How does a small helical protein grip a surface that is greasy in one place and charged right beside it? That is the problem posed by this site on a flavodoxin-like domain-containing protein from Pseudomonadota. Nonpolar side chains and glycines lie among glutamates, an arginine and exposed backbone, and any polar group a binder covers needs a partner to replace the water it loses.

The target sequence: MSSLLIVYHTQSGSCAALARAAREGASLEASVEVVVRRACDAGIEDLATADGLLLVAAENSGSLSGACKDFLDRVFYPAIERAVVLPYVLLVSAGNDGRGAVKQAERILRGIPLKPVAEAQIFRGVPEQKHLQLSHEAGQGLAAGLAMGIF

The starting minibinder, 68 residues long: GKSIEELLDEIEEILAKNAPDSQKKALMMALYQQYEAHKRDGGDPQAFIRFLQEAIEMIKEYFERLRQ

Backbone model:
């Protein structure tokens, strides 16, 4: 049974809403176990036991939020040492940009290296229904790919 | 041989016959975005063709197992 780890950090509730939608989409795959963790509670053991990662991060003042950066820093070298290689999806919640957070997060993720399944998506402003639907689709797509063995 | 676009169309057709529309849409979006990233990173088109050829076989096998 494949497993998908969803890691999120939220201050305003936006990333939590996106993570919930992604979890709902991924859960449509009965053969995939979905594990959801806050960034501060996630670590190398969660990542090393997963078959895929969906990271829901915030951009704060042009940079990746501190909690998401802390998670990535804590897992970076251990993941390399344990040869963790898995597909990932990156979703970013931002006020008006999001590109700085994407750049910072992907530099670390690809340095491990983890493999992006799709381009990072940036959701600006308070999440609208269309953003939640896109997050749902991202979770479903990653889980489906894991179930079918193509990711 | 088949082009990348032809291979993506073949995957979409297999999914249309075997999967709910939402699953097809979600997976196809991921595959199209992977192709765009591959091009942006300067990736070898033949490597992506091989990936899609393998994906087609794995997807066919997956749905065959579900029917048994």
């Amino acid at each position: 049974m494949s497993s998908l780890l969803i890691v999120y950090h939220t201050q305003s509730g936006s990333c939590a809403a996106l993570a919930r939608a992604a979890r709902e989409g991924a859960s449509l795959e009965a053969s995939v176990e979905v594990v959801v963790r806050r960034a501060c509670d996630a670590g190398i053991e969660d990542l090393a036991t997963a078959d895929g990662l969906l990271l829901v991060a915030a951009e704060n003042s042009g940079s990746l939020s501190g909690a998401c950066k802390d998670f990535l820093d804590r897992v970076f070298y251990p993941a390399i040492e344990r040869a963790v290689v898995l597909p990932y999806v990156l979703l970013v919640s931002a006020g008006n940009d999001g590109r700085g957070a994407v750049k910072q997060a992907e530099r670390i993720l690809r340095g491990i290296p983890l493999k992006p399944v799709a381009e990072a998506q940036i959701f600006r402003g308070v999440p609208e229904q269309k953003h939640l639907q896109l997050s749902h689709e991202a979770g479903q797509g990653l889980a489906a790919g894991l179930a079918m063995g193509i990711f | 041989g088949k082009s990348i676009e032809e291979l993506l169309d073949e995957i979409e057709e297999i999914l249309a016959k075997n999967a709910p529309d939402s699953q097809k849409k979600a997976l196809m979006m991921a595959l199209y975005q992977q192709y765009e990233a591959h091009k942006r990173d300067g990736g070898d088109p033949q490597a992506f063709i091989r990936f899609l050829q393998e994906a087609i076989e794995m997807i066919k096998e997956y749905f065959e197992r579900l029917r048994q």

Every structure and binding effect here is computed, and none has been tested at the bench. Each trial makes a change to the template, meaning the best design so far, and is judged against it.

Trial 1 shortens L15, which sits on the binder's first helix and rests against target M148. Is the L15V variant predicted to be the better binder?

Result: No, it is predicted to be far worse. V15 has no lasting contact with the target, and binder L27 also loses target F151. Valine probably lacks the reach to help enclose the methionine.

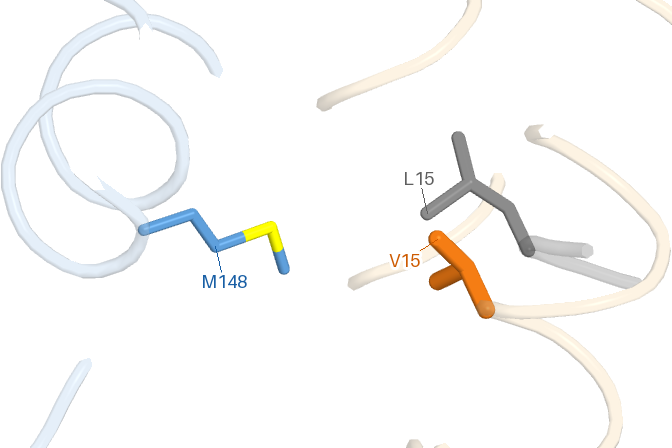
L15V beside target M148, with the old side chain in gray, the new one in orange and the target in blue. In every panel, a dashed line is a polar contact in that particular model; the text counts only contacts that most of the models share.

Trial 2 puts aspartate in place of L27, a second-helix residue that lies against target M148, I150 and F151. Is L27D expected to harm binding?

Result: Yes, severely. The variant cannot be placed on the target with confidence. The likely problem is the cost of burying a negative charge among nonpolar side chains.

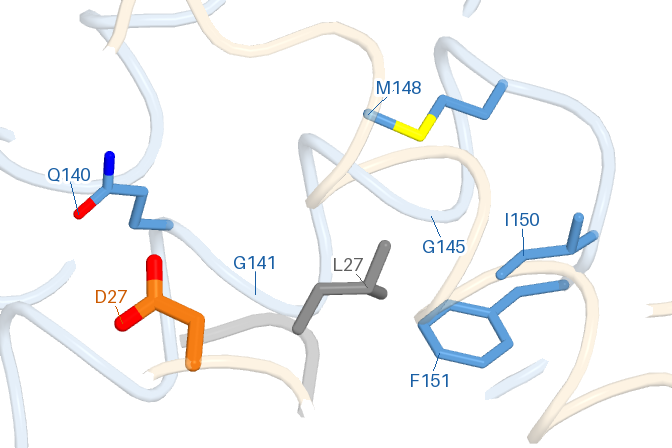
L27D, laid onto the earlier design's pose, near target M148, I150 and F151.

Trial 3 removes the hydroxyl of S22, which hydrogen bonds from the second helix to target Q140. Would the design bind better or worse after S22A?

Result: Worse, by the prediction. Alanine only grazes Q140, and the missing hydrogen bond is the simplest explanation.

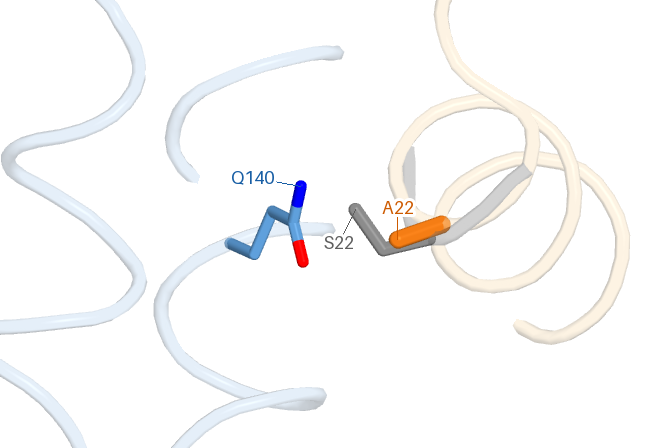
S22A beside target Q140.

Trial 4 returns to binder L27 and its contacts with target M148, I150 and F151. Is L27V predicted to improve on the template?

Result: No, it is predicted to be worse. Of those partners, valine keeps only M148. Together with the aspartate result, this suggests that the position needs reach as well as nonpolar character.

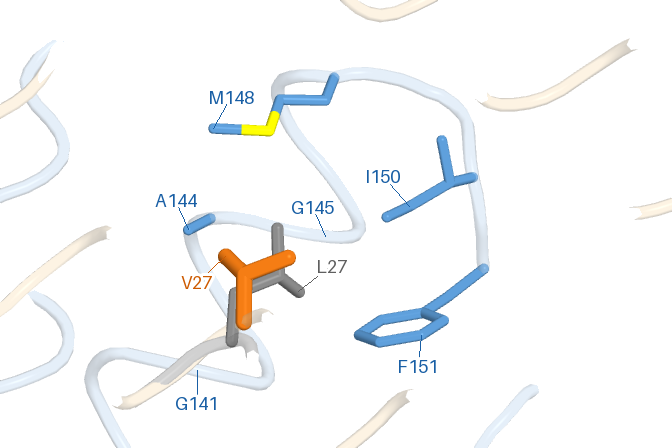
L27V among target residues including M148, I150 and F151.

Trial 5 moves to the third helix, where binder M58 leans on target G149 and I150. Is M58L deleterious to binding?

Result: No, it is predicted to be advantageous, and M58L joins the template. Leucine keeps I150 and gives up G149, so the contacts alone do not explain the gain. One possibility is that leucine, being less flexible than methionine, loses less freedom on binding.

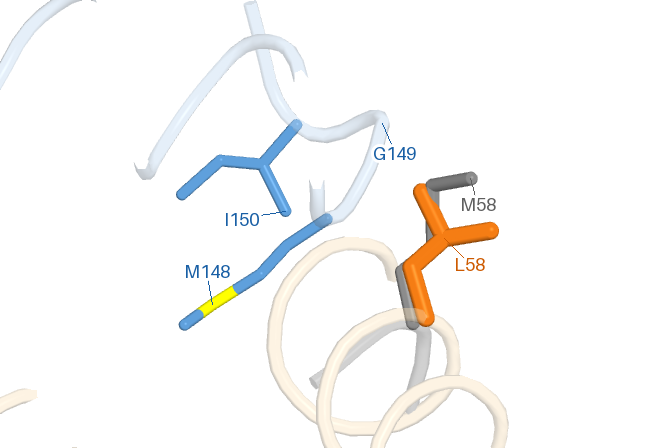
M58L beside target M148, G149 and I150.

Trial 6 trims Q23 on the second helix, which hydrogen bonds to target E29 and touches target M148. Would binding be stronger or weaker after Q23A?

Result: Much weaker, as modeled. Alanine loses both partners and just brushes target Q140, while binder D41 loses its salt bridge to target R110. Binder Y62 picks up a hydrogen bond to E29, but apparently cannot stand in for the glutamine.

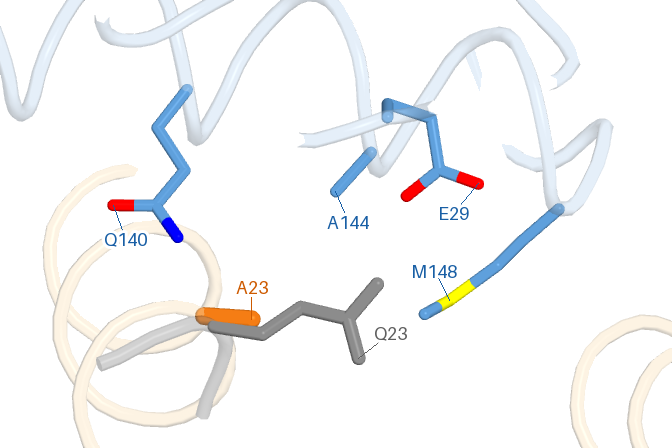
Q23A with target E29, Q140, A144 and M148.

Trial 7 places histidine at Q33, a second-helix residue resting on target A118. Is the Q33H variant predicted to be the better binder?

Result: No, it is predicted to be far worse. Histidine leaves A118 and only skims target P116 and E119, and the bridge from binder D41 to target R110 is lost. The rigid ring may fit poorly where a flexible side chain can settle.

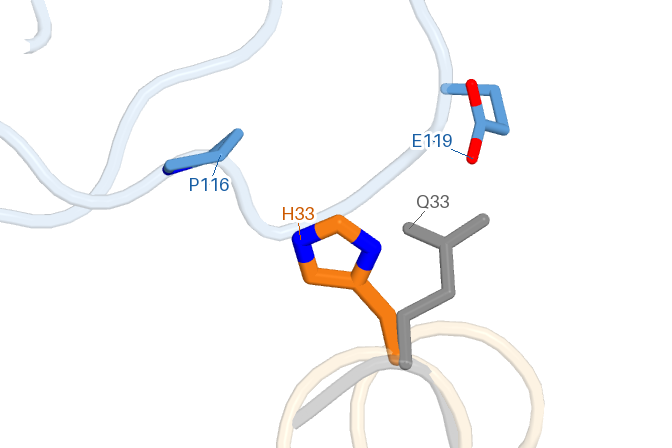
Q33H near target P116 and E119, with the old binder laid onto the new pose.

Trial 8 shortens the template's L58, which contacts target I150. Is L58V expected to be deleterious?

Result: Yes, predicted binding is worse. Valine touches both G149 and I150 on the target, so lost contact is not the explanation. Its branch next to the backbone suits a helix less well than leucine's shape does, which may be the cost.

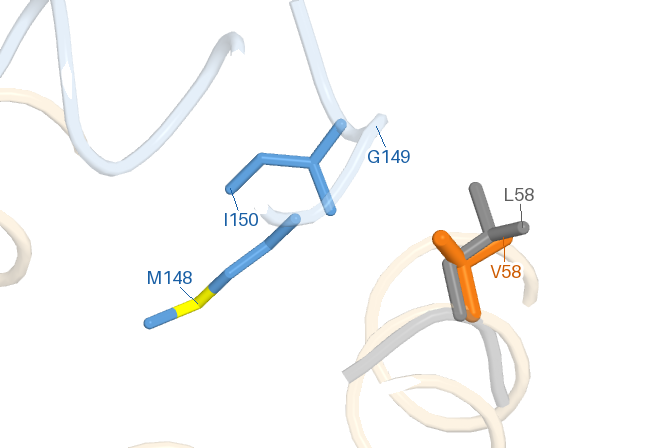
L58V beside target M148, G149 and I150.

Trial 9 lengthens D41, the second-helix residue that forms a salt bridge with target R110. Would the design bind better or worse after D41E?

Result: Neither; it is expected to bind similarly, and the template keeps D41. Glutamate makes the same bridge, probably because the long arginine can accommodate either acid.

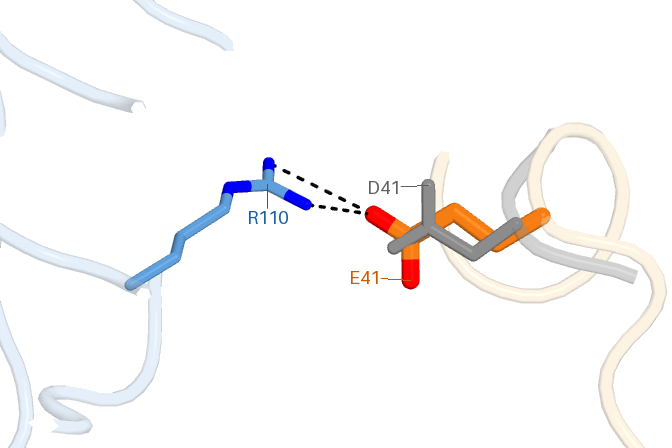
D41E beside target R110.

Trial 10 swaps leucine for binder Q23, which has a hydrogen bond to target E29 and a contact with target M148. Is Q23L predicted to bind better?

Result: No, far worse in the prediction. Leucine settles against target A144, and binder Y62 bonds to E29. Meanwhile binder L15 and I59 both lose M148, and binder S22 loses its bond to target Q140. A side chain of similar size without the amide seems unable to keep this region seated.

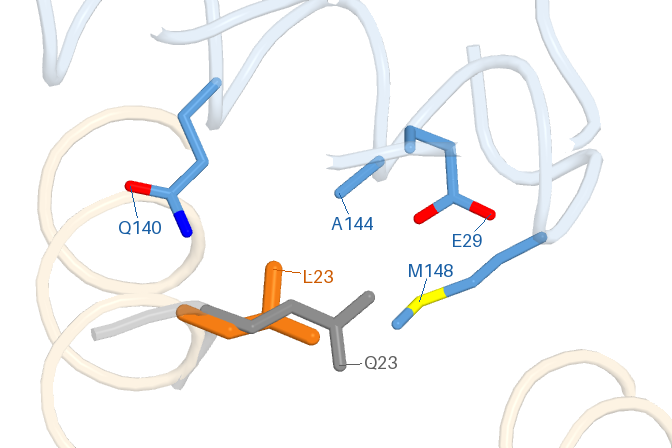
Q23L with target E29, Q140, A144 and M148.

Trial 11 enlarges A30, which sits midway along the second helix and touches target F151. Does A30I harm binding?

Result: No, it is predicted to help, and A30I is carried forward. Isoleucine keeps F151 and adds target V117 and G141. Glycine has no side chain, so it plausibly leaves a hollow that alanine cannot fill. Elsewhere, binder Q23 shifts from target M148 to A144, and binder Y62 bonds to target E29. The gain comes despite losing the bridge from binder D41 to target R110, suggesting that this bridge is dispensable.

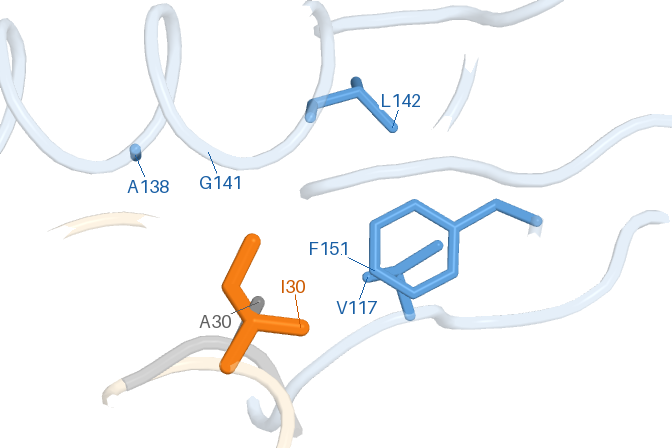
A30I among target V117, A138, G141, L142 and F151.

Trial 12 makes the same substitution at A55, which faces target I150 from the third helix. Would binding be better or worse after A55I?

Result: Worse, the prediction suggests. Isoleucine still touches I150, but binder L27 and I59 no longer do. New contacts from binder Q23 to target M148 and from L27 to target A144 do not make up for it. The added bulk may be pushing the neighbors off I150.

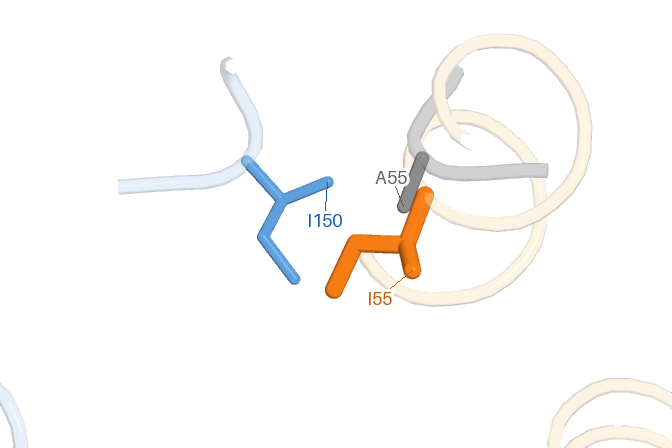
A55I beside target I150.

Trial 13 puts arginine at binder Q33, which in the current template makes only glancing contact with target A118 and E119. Is the Q33R variant predicted to be the better binder?

Result: No, it is predicted to be comparable, so Q33 stays. Arginine lies along target A118, E119 and Q121 with no clear benefit. Its flexibility may explain why it is tolerated where histidine is not.

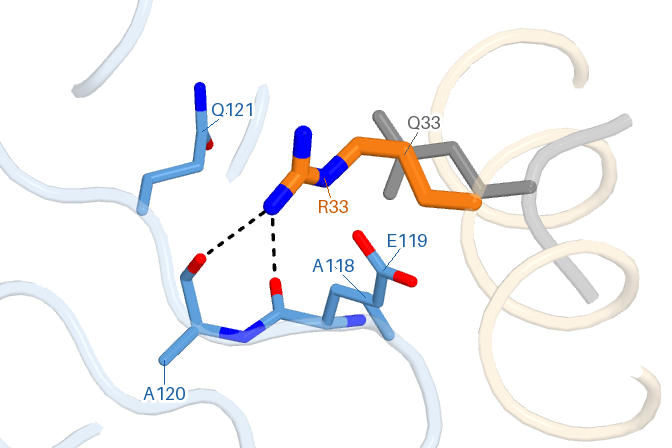
Q33R alongside target A118, E119, A120 and Q121.

Trial 14 tries isoleucine at binder Q23, which now hydrogen bonds to target E29 and rests on target A144. Is Q23I deleterious?

Result: Yes, modeled binding is worse. Isoleucine contacts target Q140 instead. Alanine, leucine and isoleucine differ in shape, but none can bond to E29 through its side chain, which is probably their shared weakness.

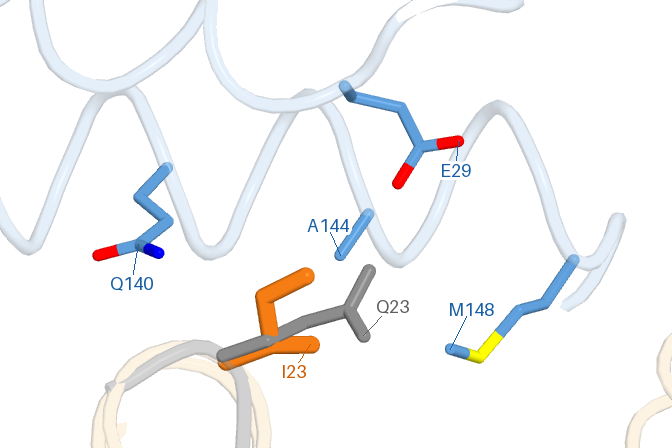
Q23I with target E29, Q140, A144 and M148.

Trial 15 takes a carbon from binder I30, which sits against target V117, G141 and F151. Would the design bind better or worse after I30V?

Result: Neither; predicted binding is similar, and I30 remains. Valine keeps the same partners. Binder Q23, M29 and L31 gain contact with target M148, A138 and F151, respectively, while Q23 leaves target A144 and binder Q34 and Y62 lose their hydrogen bonds to the target. Either branched side chain seems to fill the space adequately.

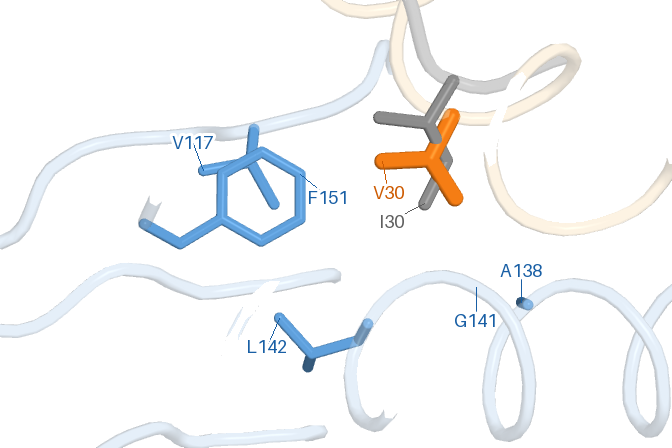
I30V among target V117, A138, G141, L142 and F151.

Trial 16 replaces K60, a third-helix residue with no consistent target contact. Is K60L predicted to improve binding?

Result: No, it is predicted to be about the same, and K60 is kept. Leucine does not engage the target either, which presumably explains the indifference.

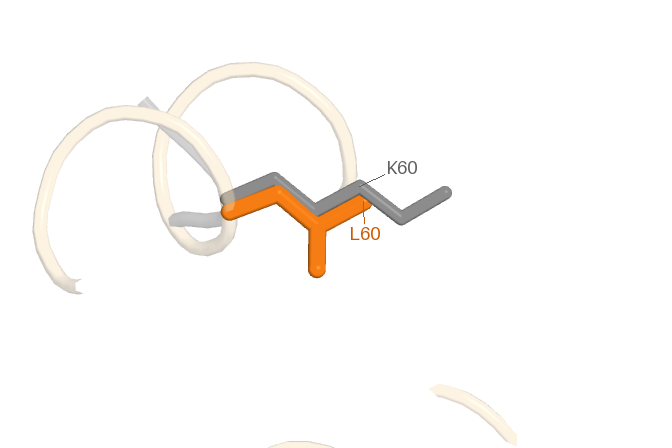
K60L, with no target residue near enough to be drawn.

Trial 17 puts histidine at Q34, which hydrogen bonds from the second helix to the backbone of target V117. Is Q34H deleterious to binding?

Result: No, it is predicted to be advantageous, and Q34H enters the template. Histidine keeps the backbone bond and also presses against target V117 and F151. Binder I30 reaches target L142, binder A37 meets target A118, and binder D41 regains target R110. In exchange, binder Q23 loses target A144, and binder L27 loses target I150 and F151. The ring likely suits this spot because it offers both a hydrogen-bonding nitrogen and a flat face for packing.

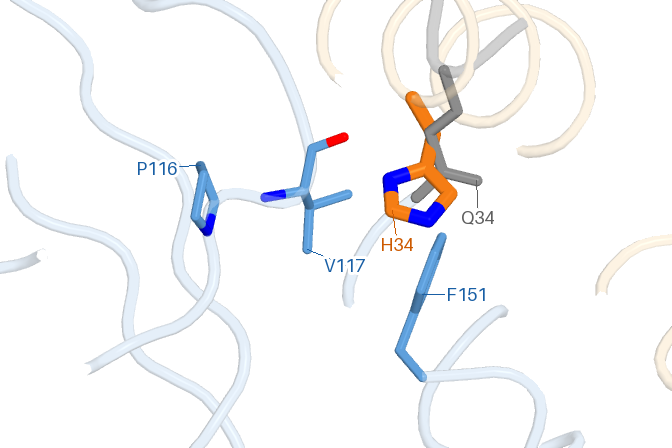
Q34H beside target P116, V117 and F151.

The best design overall carries A30I, Q34H and M58L, and is predicted to bind far better than the starting design.

Its sequence: GKSIEELLDEIEEILAKNAPDSQKKALMMILYQHYEAHKRDGGDPQAFIRFLQEAIELIKEYFERLRQ

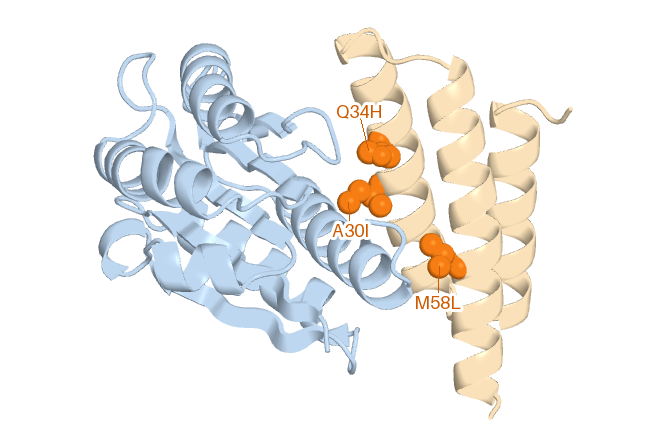
The final complex, with the target in pale blue, the binder in pale orange and the side chains that differ from the start as orange spheres.

So what does this target want? Around its M148, I150 and F151, the predictions favor nonpolar side chains of the proper size. On the binder, that means leucine over valine at 15, 27 and 58, and a small alanine at 55, with F51, I59, Y62 and F63 completing the modeled contact. Binder position 30 does well with isoleucine or valine reaching toward target V117 and G141.

Among the polar contacts, the predictions favor binder Q23 for target E29, binder S22 for target Q140, and binder H34 for the backbone of target V117. Either acid serves at binder position 41, and glutamine or arginine at 33. The changes to avoid, by the same predictions, are a negative charge at 27, shortened leucines, added bulk at 55, histidine at 33, and nonpolar replacements at 22 or 23.